# Minibinder substitutions against a bacterial DNA ligase BRCT domain

The target was the BRCT domain of DNA ligase from Orientia tsutsugamushi. Its binding site comprised a loop and the neighboring helices, faced by the first and third helices of a 69-residue minibinder.

Target sequence: GDNLLLSNQTIVFTGTFATVSRSEIKVQAEKLGAKVGTQVSNNTDLLVVGNKAGNKLQKAQQLGIKIINEEEWIKMVNEL

Starting binder: GEEEEEEEEKEEEKESERLSQAYSAIVLSLIAANGGDYDAVERKLKQAGDDALLFRFRNVVIKLKEEAQ

This is the structural model for those sequences.
């Protein structure tokens, strides 16, 4: 059985990704146990940002939400 | 407002799709050049240290295996 690394995590994706489509990264996150949200809120655990991140990045910074970029997401997933 | 945010998200989705398709073309070419031997391609990508291409390769292989069923 899998140990779901992102179990009980609410993740939001924003911006343009180079290596994966928005639909693919959402499915990937869900397979790892995450819930994918559409808006950043106080219950968001992680924001994953691609290029041209906009207002969602600023909101996450204001709320103190953990932020990683596409490269960090790639490295995390590649280690699974 | 809300219409601008929705239009921005749609543009981000379109661009991500376009860029990932370019990555997929590279991966498919590598698979073909290696006679369809996924393990050989994976070893080469790991040796090259190309995290992004390895990531894309693994996603492409998953889809190819699903399509074969």
């Amino acid at each position: 059985g899998d140990n779901l690394l992102l179990s009980n995590q609410t993740i939001v994706f924003t911006g343009t990704f180079a290596t994966v489509s928005r639909s693919e990264i959402k499915v990937q996150a869900e397979k790892l146990g995450a819930k994918v949200g559409t808006q950043v809120s106080n219950n968001t655990d992680l924001l994953v940002v691609g290029n041209k991140a906009g207002n969602k990045l600023q909101k996450a910074q204001q709320l103190g939400i953990k932020i990683i970029n596409e490269e960090e997401w790639i490295k995390m997933v590649n280690e699974l | 407002g809300e219409e601008e945010e929705e239009e921005e998200e749609k543009e981000e989705e379109k661009e991500s799709e376009r860029l990932s398709q370019a990555y997929s073309a590279i991966v498919l070419s590598l698979i073909a050049a290696n006679g369809g031997d996924y393990d050989a391609v994976e070893r080469k990508l790991k040796q090259a240290g190309d995290d992004a291409l390895l990531f894309r390769f693994r996603n492409v292989v998953i889809k190819l295996k699903e399509e074969a069923q």

Every structure and effect described here came from computational prediction, not measurement. Each design was compared with the parent sequence, meaning the best one up to that point.

## Valine in place of Tyr23

The binder's Tyr23, in helix 1, rested against target loop residues Ala18 and Thr19. With valine there, recognition of the target was predicted to deteriorate. No reliable binding pose emerged, perhaps because valine is short and poorly suited to helices.

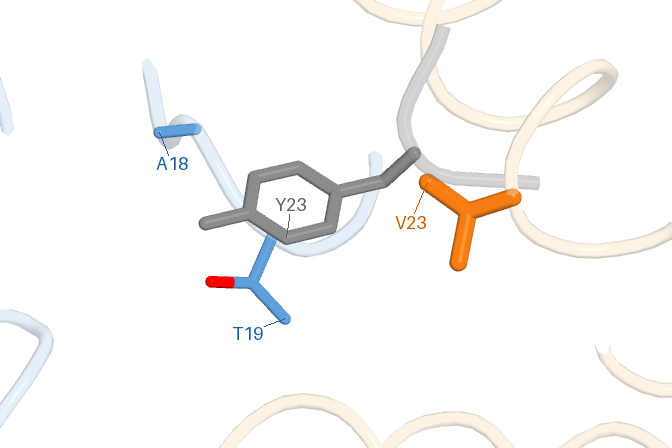
Valine (orange) in place of binder Tyr23 (gray), with target Ala18 and Thr19 in blue. Only one of the repeated predictions is pictured each time, with dashes for its possible hydrogen bonds; the description keeps to bonds found in a majority of the models.

## Glutamine in place of Asp51

In binder helix 3, Asp51 hydrogen-bonded through its backbone to target Asn78. With glutamine, the complex was expected to form more readily, and this became the parent sequence.

Gln51 kept the backbone bond and added one from its side chain to the same asparagine, plausibly thanks to its longer reach. Elsewhere, binder Ser16 and Leu54 gained packing against target Ser21 and Asn78, respectively, and binder Glu66 formed a salt bridge with target Lys31.

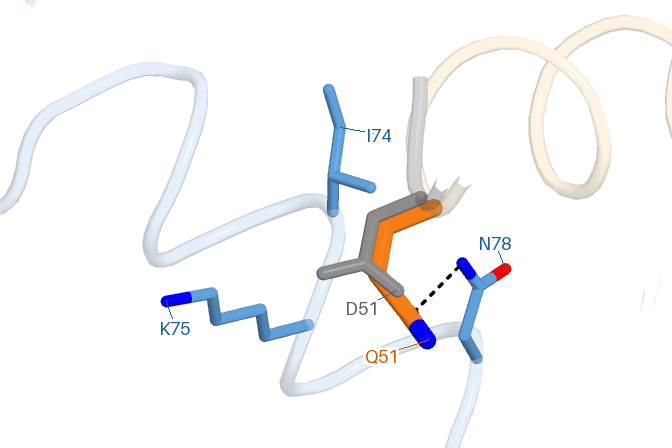
Glutamine in place of Asp51, with target Ile74, Lys75 and Asn78.

## Asparagine in place of Glu17

Glu17, in binder helix 1, only grazed target Ser21. According to the prediction, the asparagine variant bound worse than the parent sequence. The contact remained marginal and did not explain the loss, though asparagine's low helix propensity might.

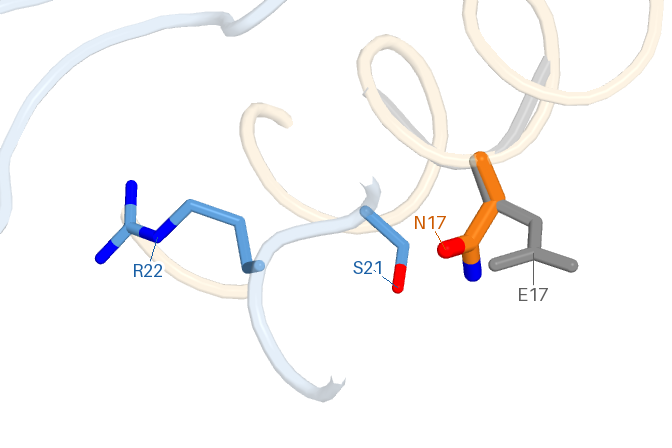
Asparagine in place of Glu17, with target Ser21 and Arg22.

## Serine in place of Leu54

Leu54, in binder helix 3, lay against target Asn78. For serine, the computed verdict on binding was strongly unfavorable. The binder could not be placed with confidence, so lost packing from the small polar side chain was only a possible cause.

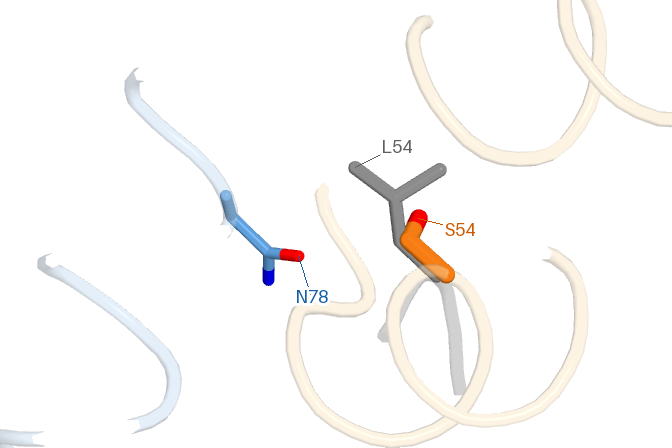
Serine in place of Leu54, with target Asn78.

## Methionine in place of Ser20

Ser20, in binder helix 1, sat against target Val20. With methionine substituted, predicted recognition deteriorated sharply.

Met20 still touched target Val20 and shared a backbone hydrogen bond with target Ala18. However, binder Glu9 lost its salt bridge to target Lys56, binder Glu12 its packing against target Gly15, and binder Ser16 its bond to the target's Phe17 backbone. The bulkier side chain probably shifted the helix along the loop.

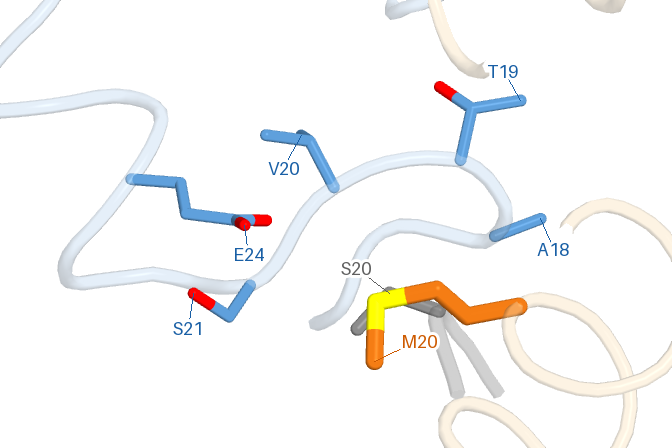
Methionine in place of Ser20, with target Ala18, Thr19, Val20, Ser21 and Glu24.

## Arginine in place of Glu17

This substitution reversed the charge of binder Glu17, on the fringe of target Ser21. The complex was predicted to form more readily, and arginine was carried forward.

Arg17 itself still made little contact. Binder Glu13, however, gained hydrogen bonds to target Ser23 and the Arg22 backbone, while binder Ser20 settled against target Thr19. The benefit seemed indirect: arginine, unlike asparagine, favors helices, and it may have eased repulsion in this glutamate-rich stretch.

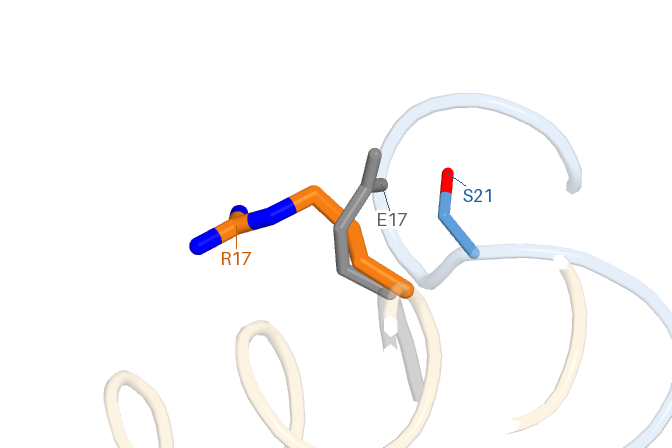
Arginine in place of Glu17, with target Ser21.

## Serine in place of Glu13

Binder Glu13 now packed against target Arg22 and hydrogen-bonded to its backbone, as well as to the backbone and side chain of target Ser23. In the prediction, the serine variant bound far worse than the parent sequence and had no dependable pose. A carboxylate suits the exposed backbone amides at the start of a target helix, and serine probably could not reach them.

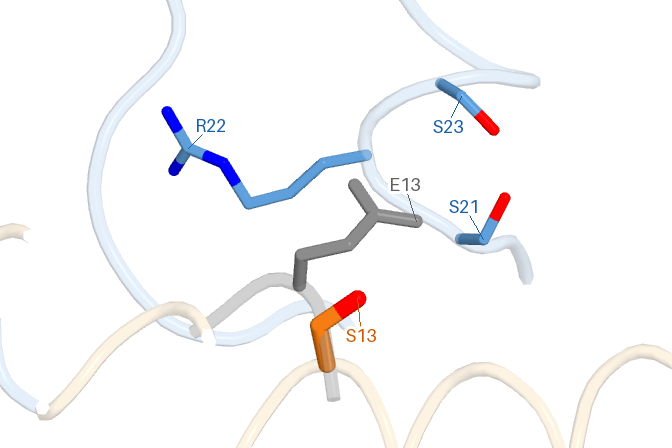
Serine in place of Glu13, with target Ser21, Arg22 and Ser23.

## Methionine in place of Leu19, alanine in place of Tyr23

Both original residues in binder helix 1 touched target Ala18, and the tyrosine also met target Thr19. For this pair of substitutions, the modelled binding verdict was heavily unfavorable.

Met19 preserved its packing, but Ala23 made no consistent contact. Binder Gln51 gained packing against target Lys75, while binder Ser20 lost a backbone bond to target Ala18 and binder Glu66 its bridge to target Lys31. Shortening position 23 was a plausible cause, although neither substitution was tested alone.

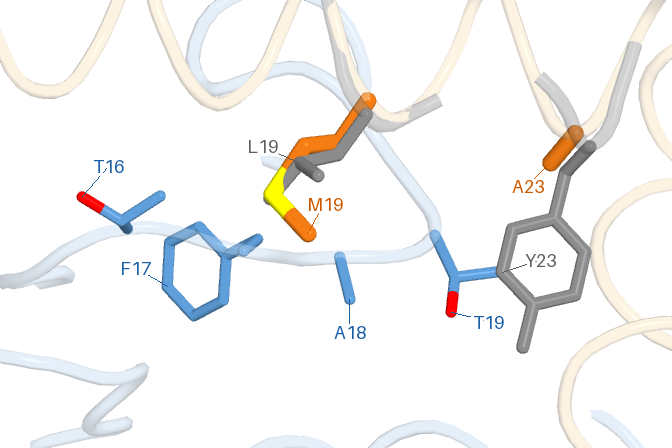
Methionine in place of Leu19 and alanine in place of Tyr23, with target Thr16 through Thr19.

## Phenylalanine in place of Leu54

Here an aromatic ring replaced the binder leucine that leaned on target Asn78. Recognition was expected to deteriorate greatly, and no trustworthy pose was obtained. Taken with the serine result, this suggested that leucine's size and shape mattered, beyond hydrophobicity alone.

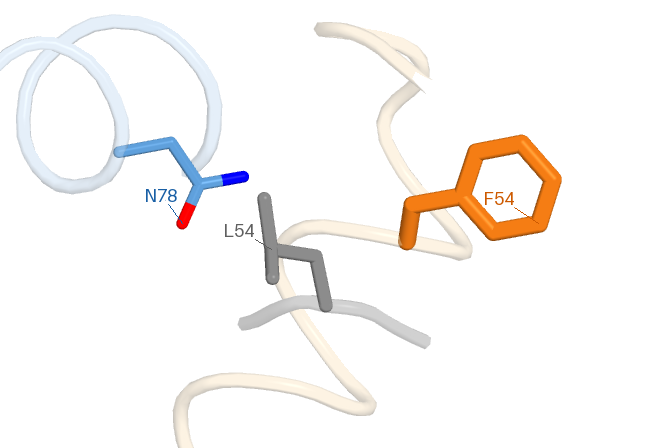
Phenylalanine in place of Leu54, overlaid on the earlier design's pose beside target Asn78.

## Leucine in place of Tyr23, glutamate in place of Ile62

Binder Tyr23 covered target Ala18 and Thr19, while Ile62, in binder helix 3, scarcely reached target Lys31. With both substitutions, the complex was computed to form more readily, and both entered the parent sequence.

Glu62 formed a salt bridge with target Lys31. Leu23 kept only the contact with target Thr19, and binder Ser20 lost its backbone bond to target Ala18. The new charge pair may have supplied the gain while leucine preserved enough packing, but their effects could not be separated.

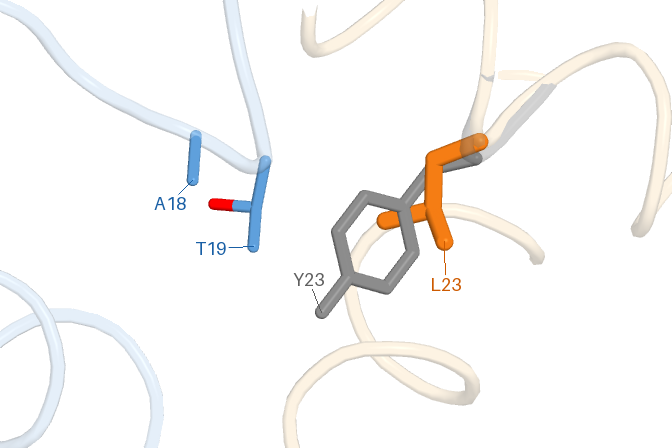
Leucine in place of Tyr23, with target Ala18 and Thr19.

## Serine in place of Leu54, histidine in place of Arg56

In binder helix 3, Leu54 contacted target Asn78, while Arg56 bonded to the target's Thr19 backbone and formed a salt bridge with target Glu24. As modelled, the double variant bound far worse than the parent sequence. Its placement was uncertain, and since serine alone had already been costly, histidine's share remained unknown.

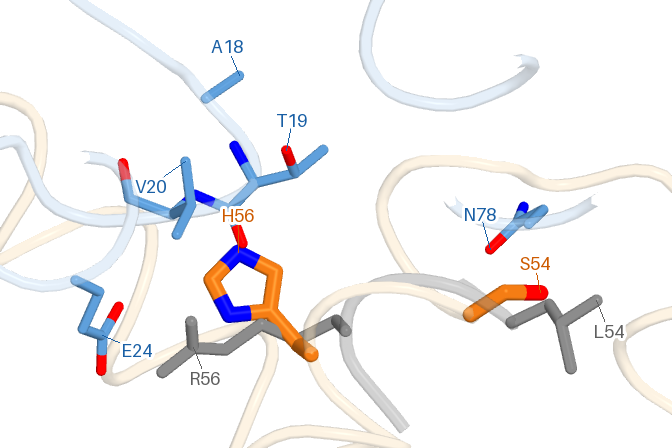
Serine in place of Leu54 and histidine in place of Arg56, overlaid on the earlier design's pose with target Thr19, Glu24 and Asn78.

## Asparagine in place of Glu5, serine in place of Leu54

Glu5, early in binder helix 1, hydrogen-bonded to target Gln39, and binder Leu54 packed against target Asn78. The predicted binding verdict on replacing both was very unfavorable.

Asn5 merely brushed target Asn55, and Ser54 hardly met target Asn78, although binder Arg58 gained packing there. Losing leucine could have accounted for the drop, leaving the effect of Asn5 unresolved.

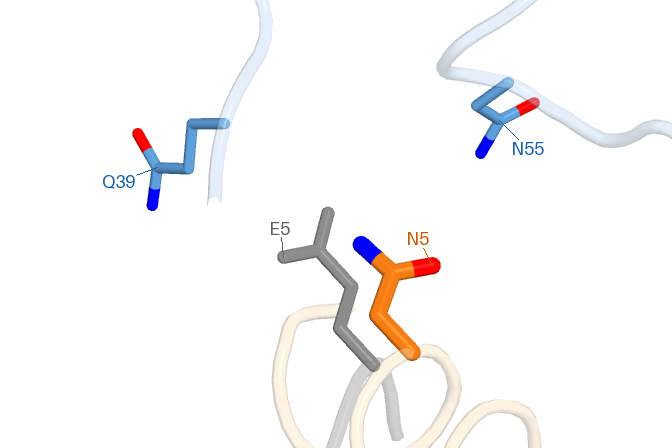
Asparagine in place of Glu5, with target Gln39 and Asn55.

## Leucine in place of Arg56

Binder Arg56 linked the target's Thr19 backbone and Glu24 side chain. With leucine as the sole substitution, predicted recognition fell steeply. There was no convincing pose to inspect, but leucine's side chain can make neither polar interaction, which likely explained the loss.

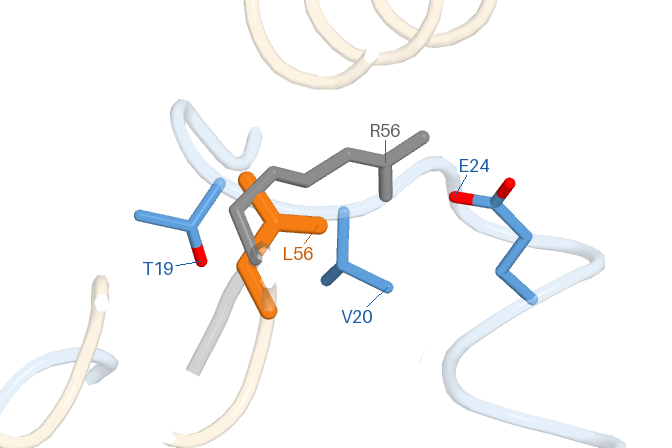
Leucine in place of Arg56, overlaid on the earlier design's pose with target Thr19, Val20 and Glu24.

## Tyrosine in place of Arg58

Arg58, in binder helix 3, hydrogen-bonded to the backbone of target Asn78. With tyrosine, the complex was expected to form much less readily. Tyr58 lost that bond and only skimmed the asparagine. A flexible, positive donor probably suited the exposed carbonyl near the end of the target helix better.

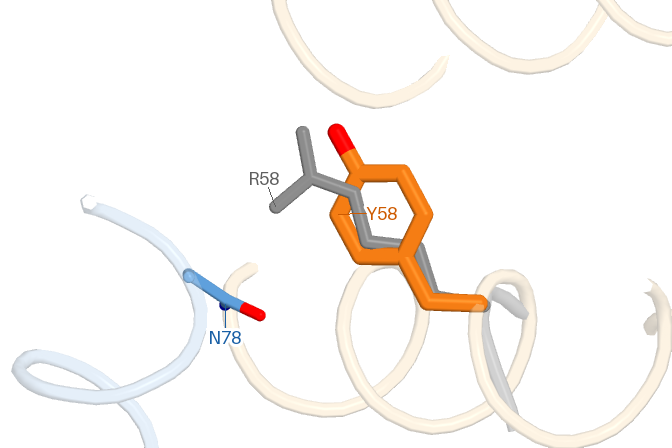
Tyrosine in place of Arg58, with target Asn78.

## Lysine in place of Gln51

Binder Gln51 held target Asn78 through backbone and side-chain hydrogen bonds. The prediction had the lysine variant binding far worse than the parent sequence.

Lys51 lost both bonds and made only glancing contact with target Ile74 and Asn78. Packing against that asparagine passed from binder Leu54 to Phe55. Glutamine's neutral amide apparently fitted here better than either charged residue, lysine or the original aspartate.

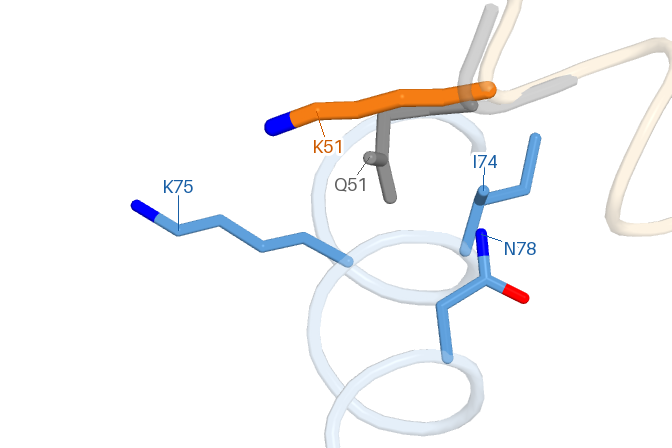
Lysine in place of Gln51, with target Ile74, Lys75 and Asn78.

## Isoleucine in place of Asn59

Asn59, in binder helix 3, made minimal contact with target Val20 and Gln28. For isoleucine, the computed binding verdict was favorable, and the substitution was kept. Ile59 packed against target Val20, probably extending the hydrophobic patch around binder Phe55, one helical turn away.

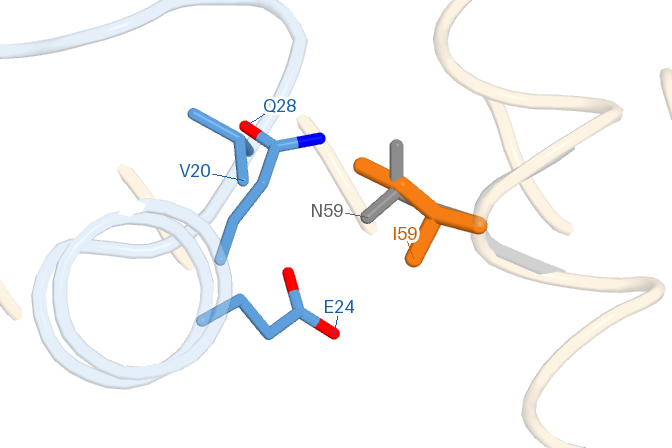
Isoleucine in place of Asn59, with target Val20, Glu24 and Gln28.

## The resulting binder and the target's preferences

That last design was the best overall, with predicted binding far better than at the start. It carried Arg17, Leu23, Gln51, Ile59 and Glu62.

Final binder: GEEEEEEEEKEEEKESRRLSQALSAIVLSLIAANGGDYDAVERKLKQAGDQALLFRFRIVVEKLKEEAQ

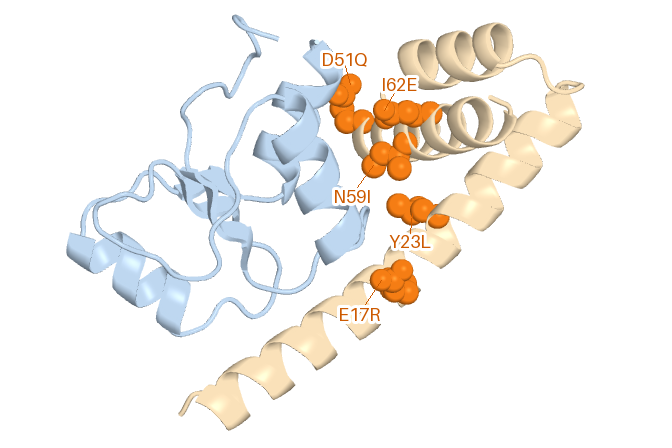
The final complex, with the target pale blue, the binder pale orange and side chains that differ from the start as orange spheres.

On binder helix 1, the predictions favored glutamate at 13 for hydrogen bonding to target Arg22 and Ser23, small serine at 20 against the loop, and a substantial hydrophobic side chain at 23. Arginine at 17 appeared to help indirectly.

On binder helix 3, they favored a hydrophobic center. Ile59 sat beside Phe55, which was never varied but contacted target Thr19, Val20, Gln28, Trp73, Ile74 and Val77. Around it, binder Arg56 and Lys63 matched target Glu24, and binder Glu62 and Glu66 matched target Lys31. Target Asn78 was best served by the binder's Gln51 amide, Leu54 packing and Arg58 hydrogen bond.

The predictions argued against adding bulk at binder position 20, placing short side chains at 13 or 23, using asparagine at 17 or lysine at 51, swapping Leu54 for a small polar or aromatic residue, and giving up either arginine at 56 or 58.